Reshaping a nanobody against aspartate 1-decarboxylase

A phenylalanine, set in a loop just after two aspartates, is the most distinctive residue of this site on bacterial aspartate 1-decarboxylase. The binder is a nanobody, numbered sequentially along its chain rather than by antibody convention.

Target: MKIEVLKSKLQQVNVTEANLAYRGSITIDEDLMDEADMHEWELVHVNNATNGTRLITYILKGRRGSGEILMNGGAALHAKKGDKIHILSFCSIKKSKAKSHEPIIILTDDFNKVIGKKRQVKNEKISINN

Starting binder: QVQLQESGGGLVQAGSSLRLACAATGSTVSFLVVGWYRQAPGKQRGMVAIIEDDGDTNYADSVKGRFTISRDNAKNTVYLQMNSLKPEDTATYYCHAVEEIVIAGDDWWKQYWGQGTQVTVSS

The two are predicted to dock like this:
Amino acid sequence: MKIEVLKSKLQQVNVTEANLAYRGSITIDEDLMDEADMHEWELVHVNNATNGTRLITYILKGRRGSGEILMNGGAALHAKKGDKIHILSFCSIKKSKAKSHEPIIILTDDFNKVIGKKRQVKNEKISINN
Amino acid sequence: QVQLQESGGGLVQAGSSLRLACAATGSTVSFLVVGWYRQAPGKQRGMVAIIEDDGDTNYADSVKGRFTISRDNAKNTVYLQMNSLKPEDTATYYCHAVEEIVIAGDDWWKQYWGQGTQVTVSS
Repeated sequence: MKIEVLKSKLQQVNVTEANLAYRGSITIDEDLMDEADMHEWELVHVNNATNGTRLITYILKGRRGSGEILMNGGAALHAKKGDKIHILSFCSIKKSKAKSHEPIIILTDDFNKVIGKKRQVKNEKISINN
Repeated sequence: QVQLQESGGGLVQAGSSLRLACAATGSTVSFLVVGWYRQAPGKQRGMVAIIEDDGDTNYADSVKGRFTISRDNAKNTVYLQMNSLKPEDTATYYCHAVEEIVIAGDDWWKQYWGQGTQVTVSS
């Protein structure tokens, strides 16, 4: 029996352009794709942390080292330049491997450059903001 | 509230050394990543050196072998030792820090920037 689990996550990247005139997709800097083990045409979930919307789309390869994150076509209806988004990739694993599975979490700076990589995310922390 | 304060900038001649310091106040949680960025007029702000909470470091190619980042956790301070300075190193240098926050919401990491310190390297 196989289950779907988080493979990798680009956490809090900035949308660099939103472009309605293109086919629906998300274009991602190839450096980010490499670090997150993400591939062209791969299905991803996009959670917009700025406006709370969520969508599912596929990846197009972006210019390496550019920092670009382009919301294309229908994806552009859910985001604008400057929005912060999370990009999540999933994989299918045997249920027996679930306890040892470690998703890749990519931390980026405000310019969409990788500054850290975590593989051990077991629990969410909850902070209470006043 | 977290505040980052840079110090140690100035005007120096090529070949000189400077040591930048970034002191963090207003937080009791450790930062996941702390580092230095720089911005010359007309350029984008770019990473110079970063240090992770486990001590791993990363440097821009242009500064490898000349700059060293270090961290003093007891003082909550990060240093950038800049040796063999070149005119190309002239920029405003910014401290950058990433705090892990536990929220049931949109942001799981919060990024902070210092106000910057000027480094000018003359020929």

Every structure and binding verdict here is computed from a model of the interface, not measured. Each trial mutates the current lead, the best binder so far, and is compared with it.

1. Aspartate 53 to serine in CDR2 and isoleucine 103 to threonine in CDR3 replace residues with no steady target contact. Is the pair positive, negative or null for predicted affinity? Result: Null, most likely, so the starting binder stays. The pose shifts and Ser53 rests against target Lys125, to no net benefit, while Thr103 stays free.

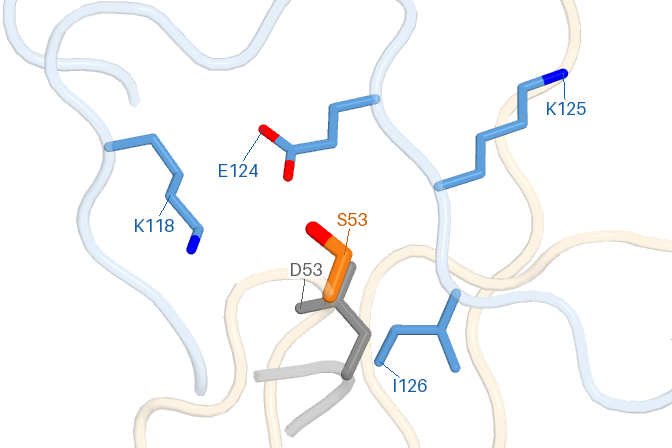
Aspartate 53 to serine near target Lys118, Glu124 and Lys125, with the old side chain gray, the new one orange and target residues blue. Dashes in these pictures mark polar contacts in a single prediction; the text counts only contacts that most of the models share.

2. Isoleucine 103 to alanine comes with glutamine 111 to asparagine, both in CDR3. Ile103 is free, whereas Gln111 hydrogen-bonds to the backbone of target Thr108 and lies against Asp109 and Asp110. How does recognition change? Result: It is predicted to worsen sharply. No reliable pose emerges. The shorter asparagine may not reach the target loop, but either mutation could be responsible.

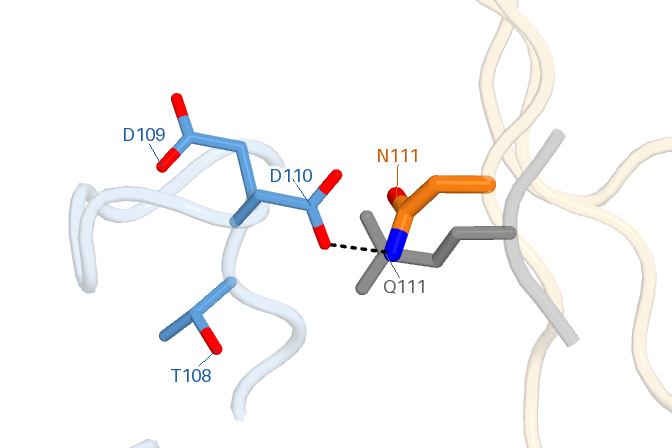
Glutamine 111 to asparagine beside target Thr108, Asp109 and Asp110.

3. Glutamate 52 to arginine alters a CDR2 residue that grazes target Ile115 and Gly116, and glutamine 111 to histidine replaces the partner of target Thr108. Can this variant out-bind the current lead? Result: Yes, by prediction, and both mutations carry forward. Arg52 hydrogen-bonds to the backbone of target Ile115, plausibly because it is a long donor where glutamate could only accept. His111 gives up the Thr108 bond but still packs against the target's aspartates. Neither mutation's share is isolated.

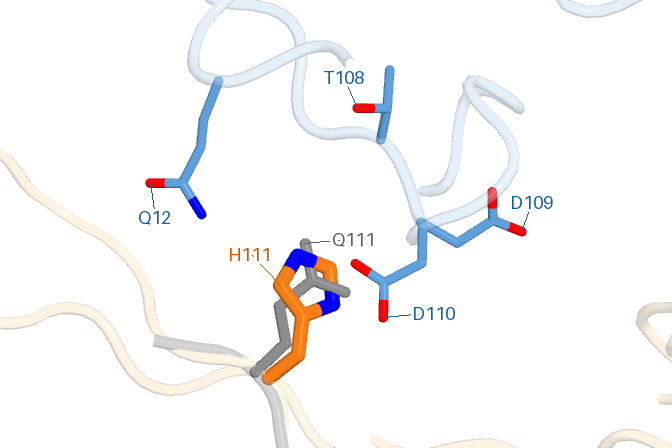
Glutamine 111 to histidine with target Gln12, Thr108, Asp109 and Asp110.

4. Arginine 52 to isoleucine replaces that donor. Tryptophan 109 to phenylalanine shrinks a CDR3 ring that covers target Gln11, Gln12 and Leu107 and whose backbone bonds to Gln12. Is the variant worth pursuing? Result: No, predicted binding is far worse. In a shifted pose, Phe109 keeps the tryptophan's contacts while Ile52 holds none. That suggests the lost arginine matters, though the smaller ring may also cost something.

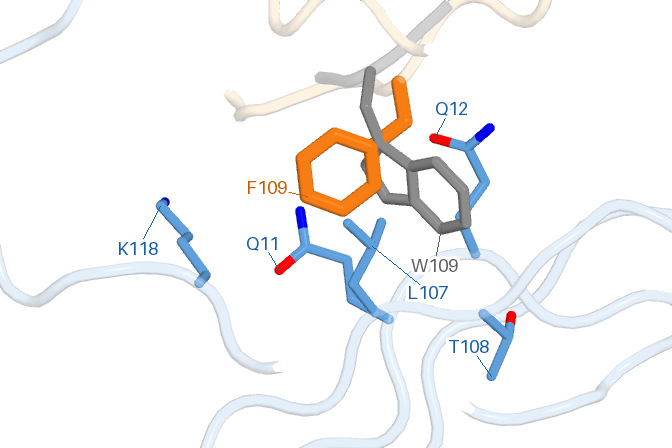
Tryptophan 109 to phenylalanine against target Gln11, Gln12 and Leu107.

5. Tryptophan 108 to proline removes a CDR3 ring from target Gln12, Ala49 and His86, and histidine 111 to lysine removes another from target Asp109 and Asp110. How does the pair rate for predicted affinity? Result: Negative, most likely. The pose moves, Pro108 meets target Gln11, and Lys111 bonds to the backbones of target Gln12 and Thr108 rather than pairing with the aspartates. Proline may constrain the loop awkwardly, or the lost packing may outweigh the new bonds.

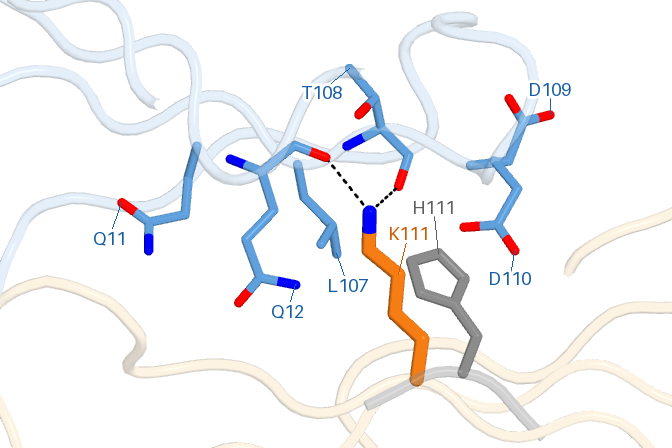
Histidine 111 to lysine among target Gln12, Thr108, Asp109 and Asp110.

6. Tryptophan 108 to glutamine, alone, replaces the ring lying on target Gln12, Ala49 and His86. What happens to recognition? Result: It is predicted to be essentially unchanged, and the current lead stays. Gln108 only brushes target Gln11 and Gln12, so the tryptophan's packing appears dispensable.

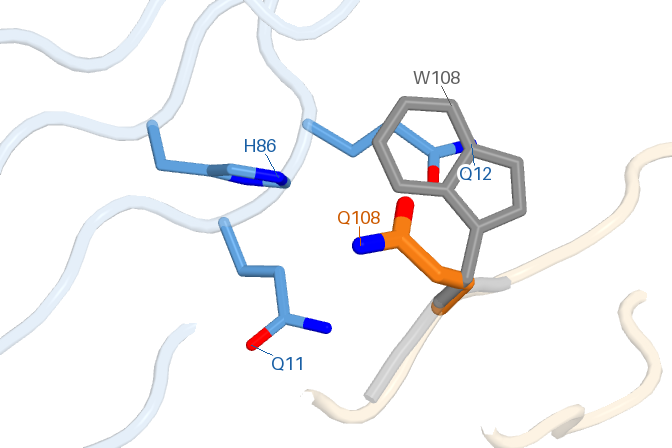
Tryptophan 108 to glutamine near target Gln11, Gln12 and His86, with the old binder laid onto the new pose.

7. Glutamate 100 to serine replaces a CDR3 residue that forms a salt bridge with target Lys118. Can the variant out-bind the current lead? Result: No, the prediction is about a tie. Ser100 hydrogen-bonds to target Glu124, and its backbone to Ser127. These bonds may compensate, or the bridge may be worth little.

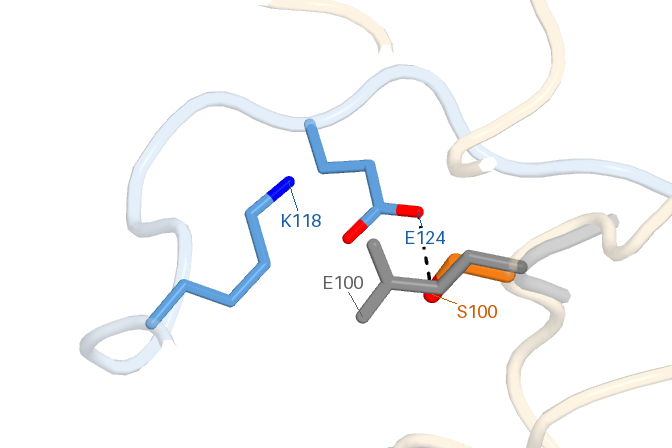
Glutamate 100 to serine with target Lys118 and Glu124.

8. Aspartate 107 to phenylalanine changes a CDR3 residue that scarcely reaches target Gln11 and Lys118. Is it worth pursuing? Result: Yes, it is predicted to bind better and joins the current lead. The pose shifts, and Phe107 packs on target Val121 while its backbone bonds to Gln11. Binder Glu100 loses its salt bridge. Nonpolar packing and a better-seated backbone probably outweigh that loss.

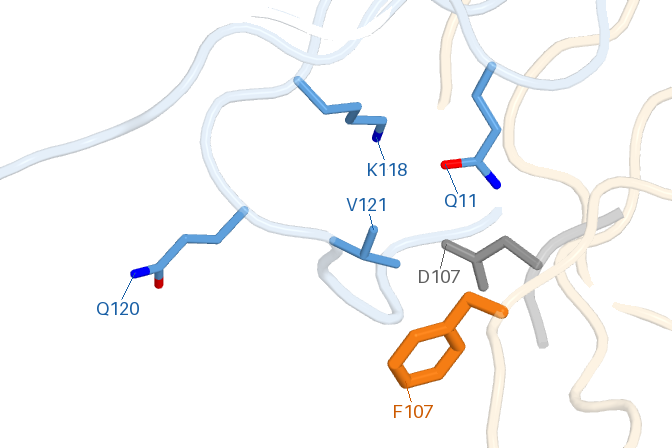
Aspartate 107 to phenylalanine near target Gln11, Lys118, Gln120 and Val121.

9. Arginine 52 to isoleucine replaces the donor to target Ile115's backbone, and aspartate 53 to tyrosine enlarges its uncontacted neighbour. Positive, negative or null for predicted affinity? Result: Strongly negative, most likely. The model finds no trustworthy pose. Ile52 is shared with trial 4, which points toward the missing arginine without clearing the tyrosine.

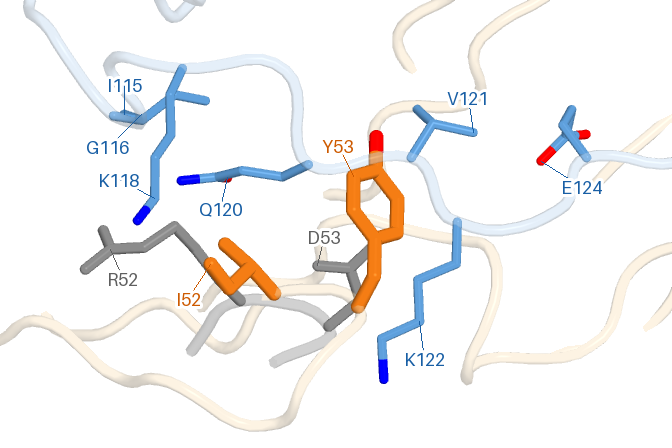
Arginine 52 to isoleucine and aspartate 53 to tyrosine near target Ile115, Gly116 and Lys118.

10. Serine 30 to glutamine alters a free CDR1 residue, and glutamate 100 to lysine reverses a charge that now just skims target Val121 and Lys125. How is recognition affected? Result: It is predicted to worsen greatly. The pose shifts, Gln30 stays free and Lys100 merely grazes target Glu124. Since neutral serine was tolerated at 100, repulsion from this lysine-rich stretch of the target is plausible, though not isolated.

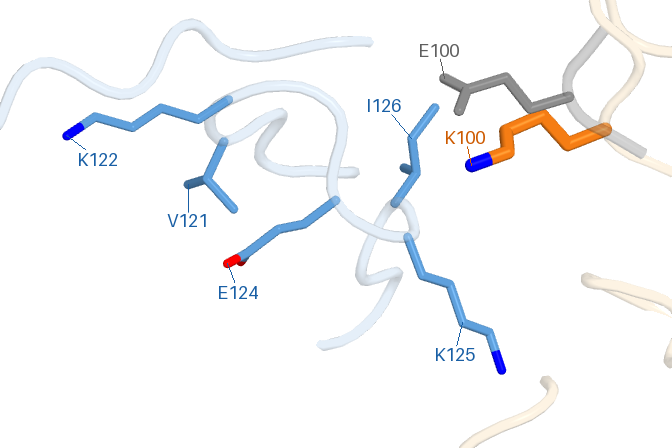
Glutamate 100 to lysine near target Val121, Lys122, Glu124 and Lys125.

11. Aspartate 54 to phenylalanine changes a CDR2 residue with no lasting contact. Can the variant out-bind the current lead? Result: No, they are predicted to be about level. Phe54 finds no partner either, which probably explains the tie. Binder Glu100 regains its bridge to target Lys118 as the pose shifts, without evident benefit.

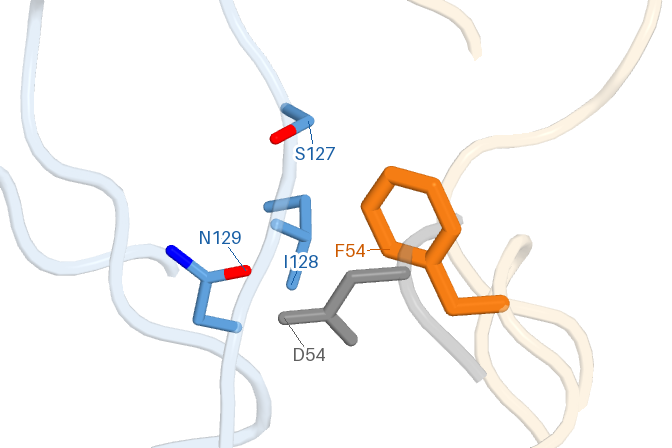
Aspartate 54 to phenylalanine near target Ser127, Ile128 and Asn129.

12. Glycine 26 to glutamate and serine 27 to glutamate add negative charge at CDR1 positions that do not engage the target. Is the pair worth pursuing? Result: Not for binding, which is predicted to stay about the same. Both glutamates seem too distant to matter. The pose shifts and binder Glu100 again bridges to target Lys118.

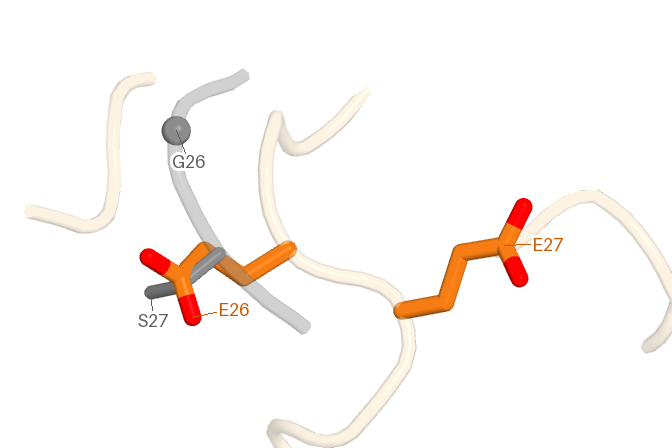
Glycine 26 to glutamate and serine 27 to glutamate, with the old binder laid onto the new pose and no target residue close enough to draw.

13. Aspartate 54 to glycine strips a free side chain, and tryptophan 108 to glutamine takes the ring off target Gln12, Ala49 and His86. How does the pair rate for predicted affinity? Result: Positive, most likely, and both carry forward. Gly54 touches nothing steadily, Gln108 brushes target Gln11 and Gln12, and the pose shifts. The Glu100 bridge to target Lys118 returns, but it also did so in trials that tied, so the contacts do not explain the gain. Glycine may let CDR2 settle differently, though it is not tested alone.

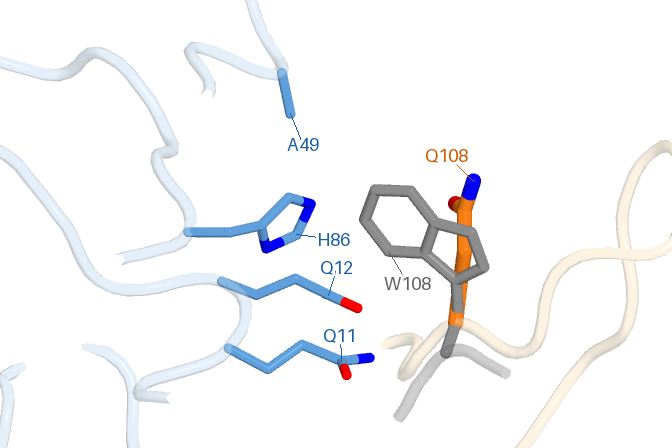
Tryptophan 108 to glutamine with target Gln11, Gln12, Ala49 and His86.

14. Arginine 52 to glutamine shortens a side chain that bonds to target Ile115's backbone and now also packs on Ile128. What does this do to recognition? Result: The prediction is a steep decline. Gln52 only skims target Ile115, Gly116 and Lys117, and binder Val33 meets target Leu107 in the shifted pose. This single mutation isolates the value of arginine, probably its reach and charged donor group.

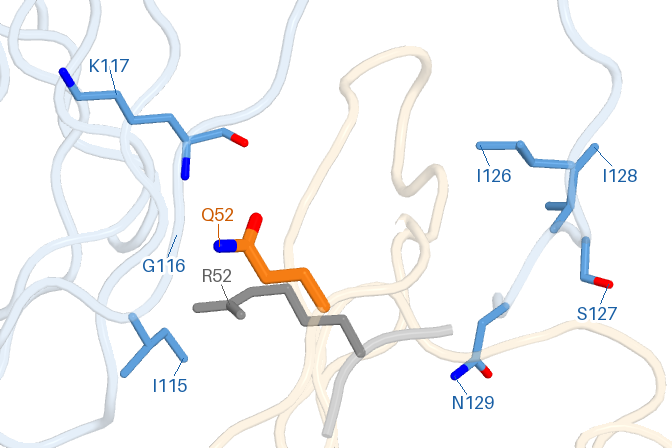
Arginine 52 to glutamine near target Ile115, Gly116, Lys117 and Ile128.

15. Arginine 52 to glutamine, replacing the partner of target Ile115 and Ile128, comes with tryptophan 109 to asparagine. Trp109 now covers target Gln11, Ile105, Ile106 and Leu107, with its backbone bonded to Gln12. Can the variant out-bind the current lead? Result: No, it is predicted to fall short. Gln52 packs on target Gly116 and bonds to Lys117's backbone, Asn109 bonds to target Gln11 and Gln12, and binder Phe107 loses its Gln11 bond. The drop is milder than with Gln52 alone, perhaps because the shifted pose gives glutamine a partner.

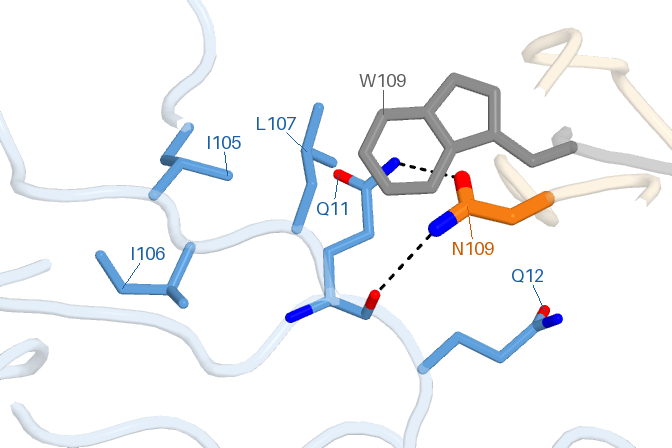
Tryptophan 109 to asparagine with target Gln11, Gln12, Ile105 and Leu107.

16. Arginine 52 to glutamine again replaces the contact with target Ile115 and Ile128, while glycine 54 to phenylalanine adds bulk at a free position. Is this worth pursuing? Result: No, modelled binding is much worse. The pose shifts, Gln52 hardly touches the target strand and Phe54 stays unengaged. The resemblance to trial 14 suggests that losing arginine suffices to explain it.

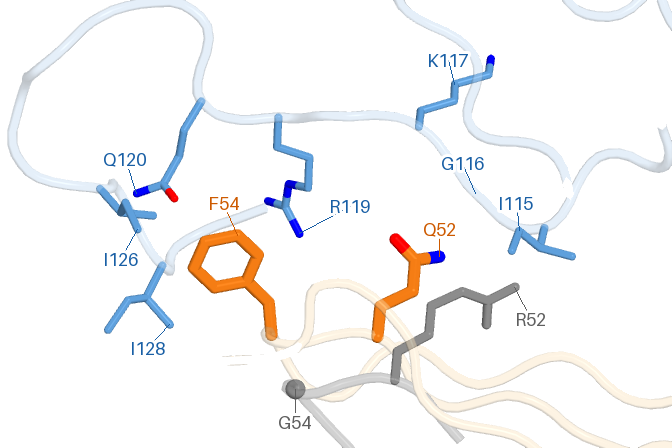
Arginine 52 to glutamine and glycine 54 to phenylalanine near target Ile115, Gly116, Lys117 and Ile128.

17. Asparagine 58 to lysine alters a free CDR2 residue, and tryptophan 109 to asparagine removes the ring over target Gln11 and Ile105 through Leu107. Positive, negative or null for predicted affinity? Result: Negative, most likely. The pose moves, Lys58 just reaches target Val114, and Asn109 bonds to the target's glutamines but leaves the nonpolar strand. That lost packing is the likelier cause.

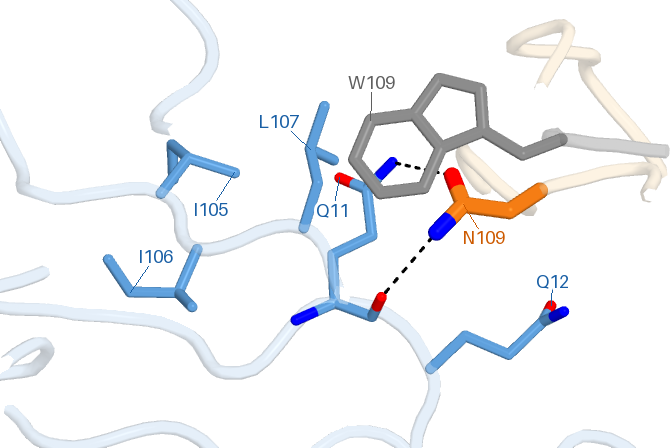
Tryptophan 109 to asparagine beside target Gln11, Gln12 and Ile105 through Leu107.

18. Tryptophan 109 to asparagine, alone, replaces the same ring on target Gln11 and Ile105 through Leu107. How does recognition respond? Result: It is predicted to worsen. Asn109 bonds to target Gln11 and Gln12. As the pose shifts, binder Glu100 bonds to target Gln11 and binder Leu32 meets target Leu107, but Phe107 loses its backbone bond. This mutation could therefore account for trial 17: new polar bonds apparently cannot replace a broad ring on nonpolar residues.

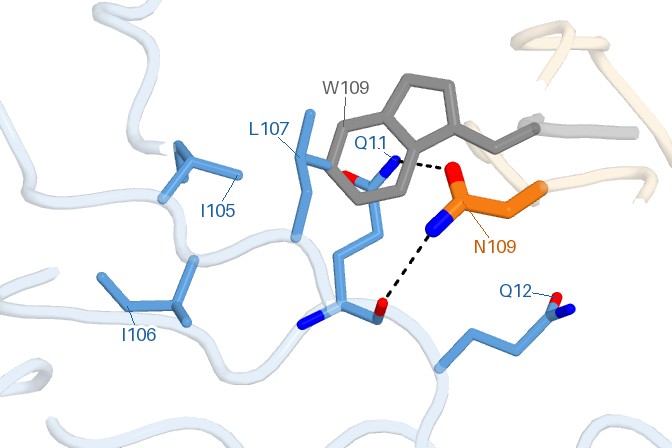
Tryptophan 109 to asparagine alone, with target Gln11, Gln12, Ile105, Ile106 and Leu107.

The best design is that of trial 13, carrying Arg52, Gly54, Phe107, Gln108 and His111. It is predicted to bind far better than the start, with moderate confidence in the modelled interface.

Final binder: QVQLQESGGGLVQAGSSLRLACAATGSTVSFLVVGWYRQAPGKQRGMVAIIRDGGDTNYADSVKGRFTISRDNAKNTVYLQMNSLKPEDTATYYCHAVEEIVIAGDFQWKHYWGQGTQVTVSS

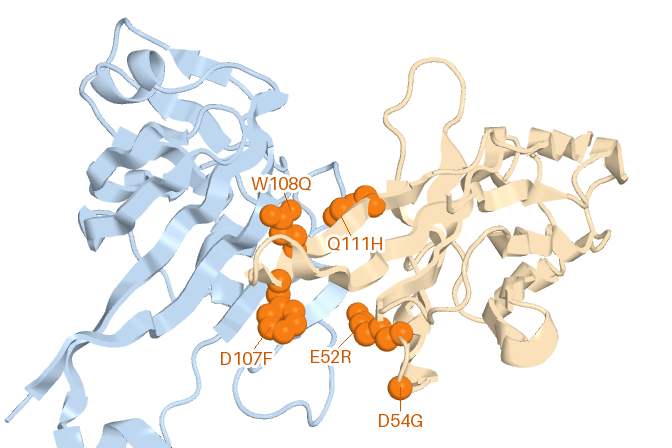
The whole final complex, with the target pale blue, the binder pale orange and side chains that differ from the start as orange spheres.

The predictions favor arginine at binder position 52, reaching target Ile115's backbone and Ile128, and a large aromatic at 109, covering target Gln11 and Ile105 through Leu107. They prefer phenylalanine to aspartate at 107, where the backbone bonds to target Gln11. Histidine at 111, against target Asp109, and glycine at 54 with glutamine at 108 are favored only as parts of paired changes. Binder Tyr37, Arg45 and Trp113 hold the target loop of Asp109, Asp110 and Phe111, and binder Ile50 packs on target Ile115, though none of these is varied.

The predictions argue against shorter, uncharged residues at 52 and a small polar one at 109. Less certainly, they disfavor lysine at 100, proline at 108, and asparagine or lysine at 111, each tried only with another mutation. Extra hydrogen bonds or a restored salt bridge do not by themselves improve predicted binding.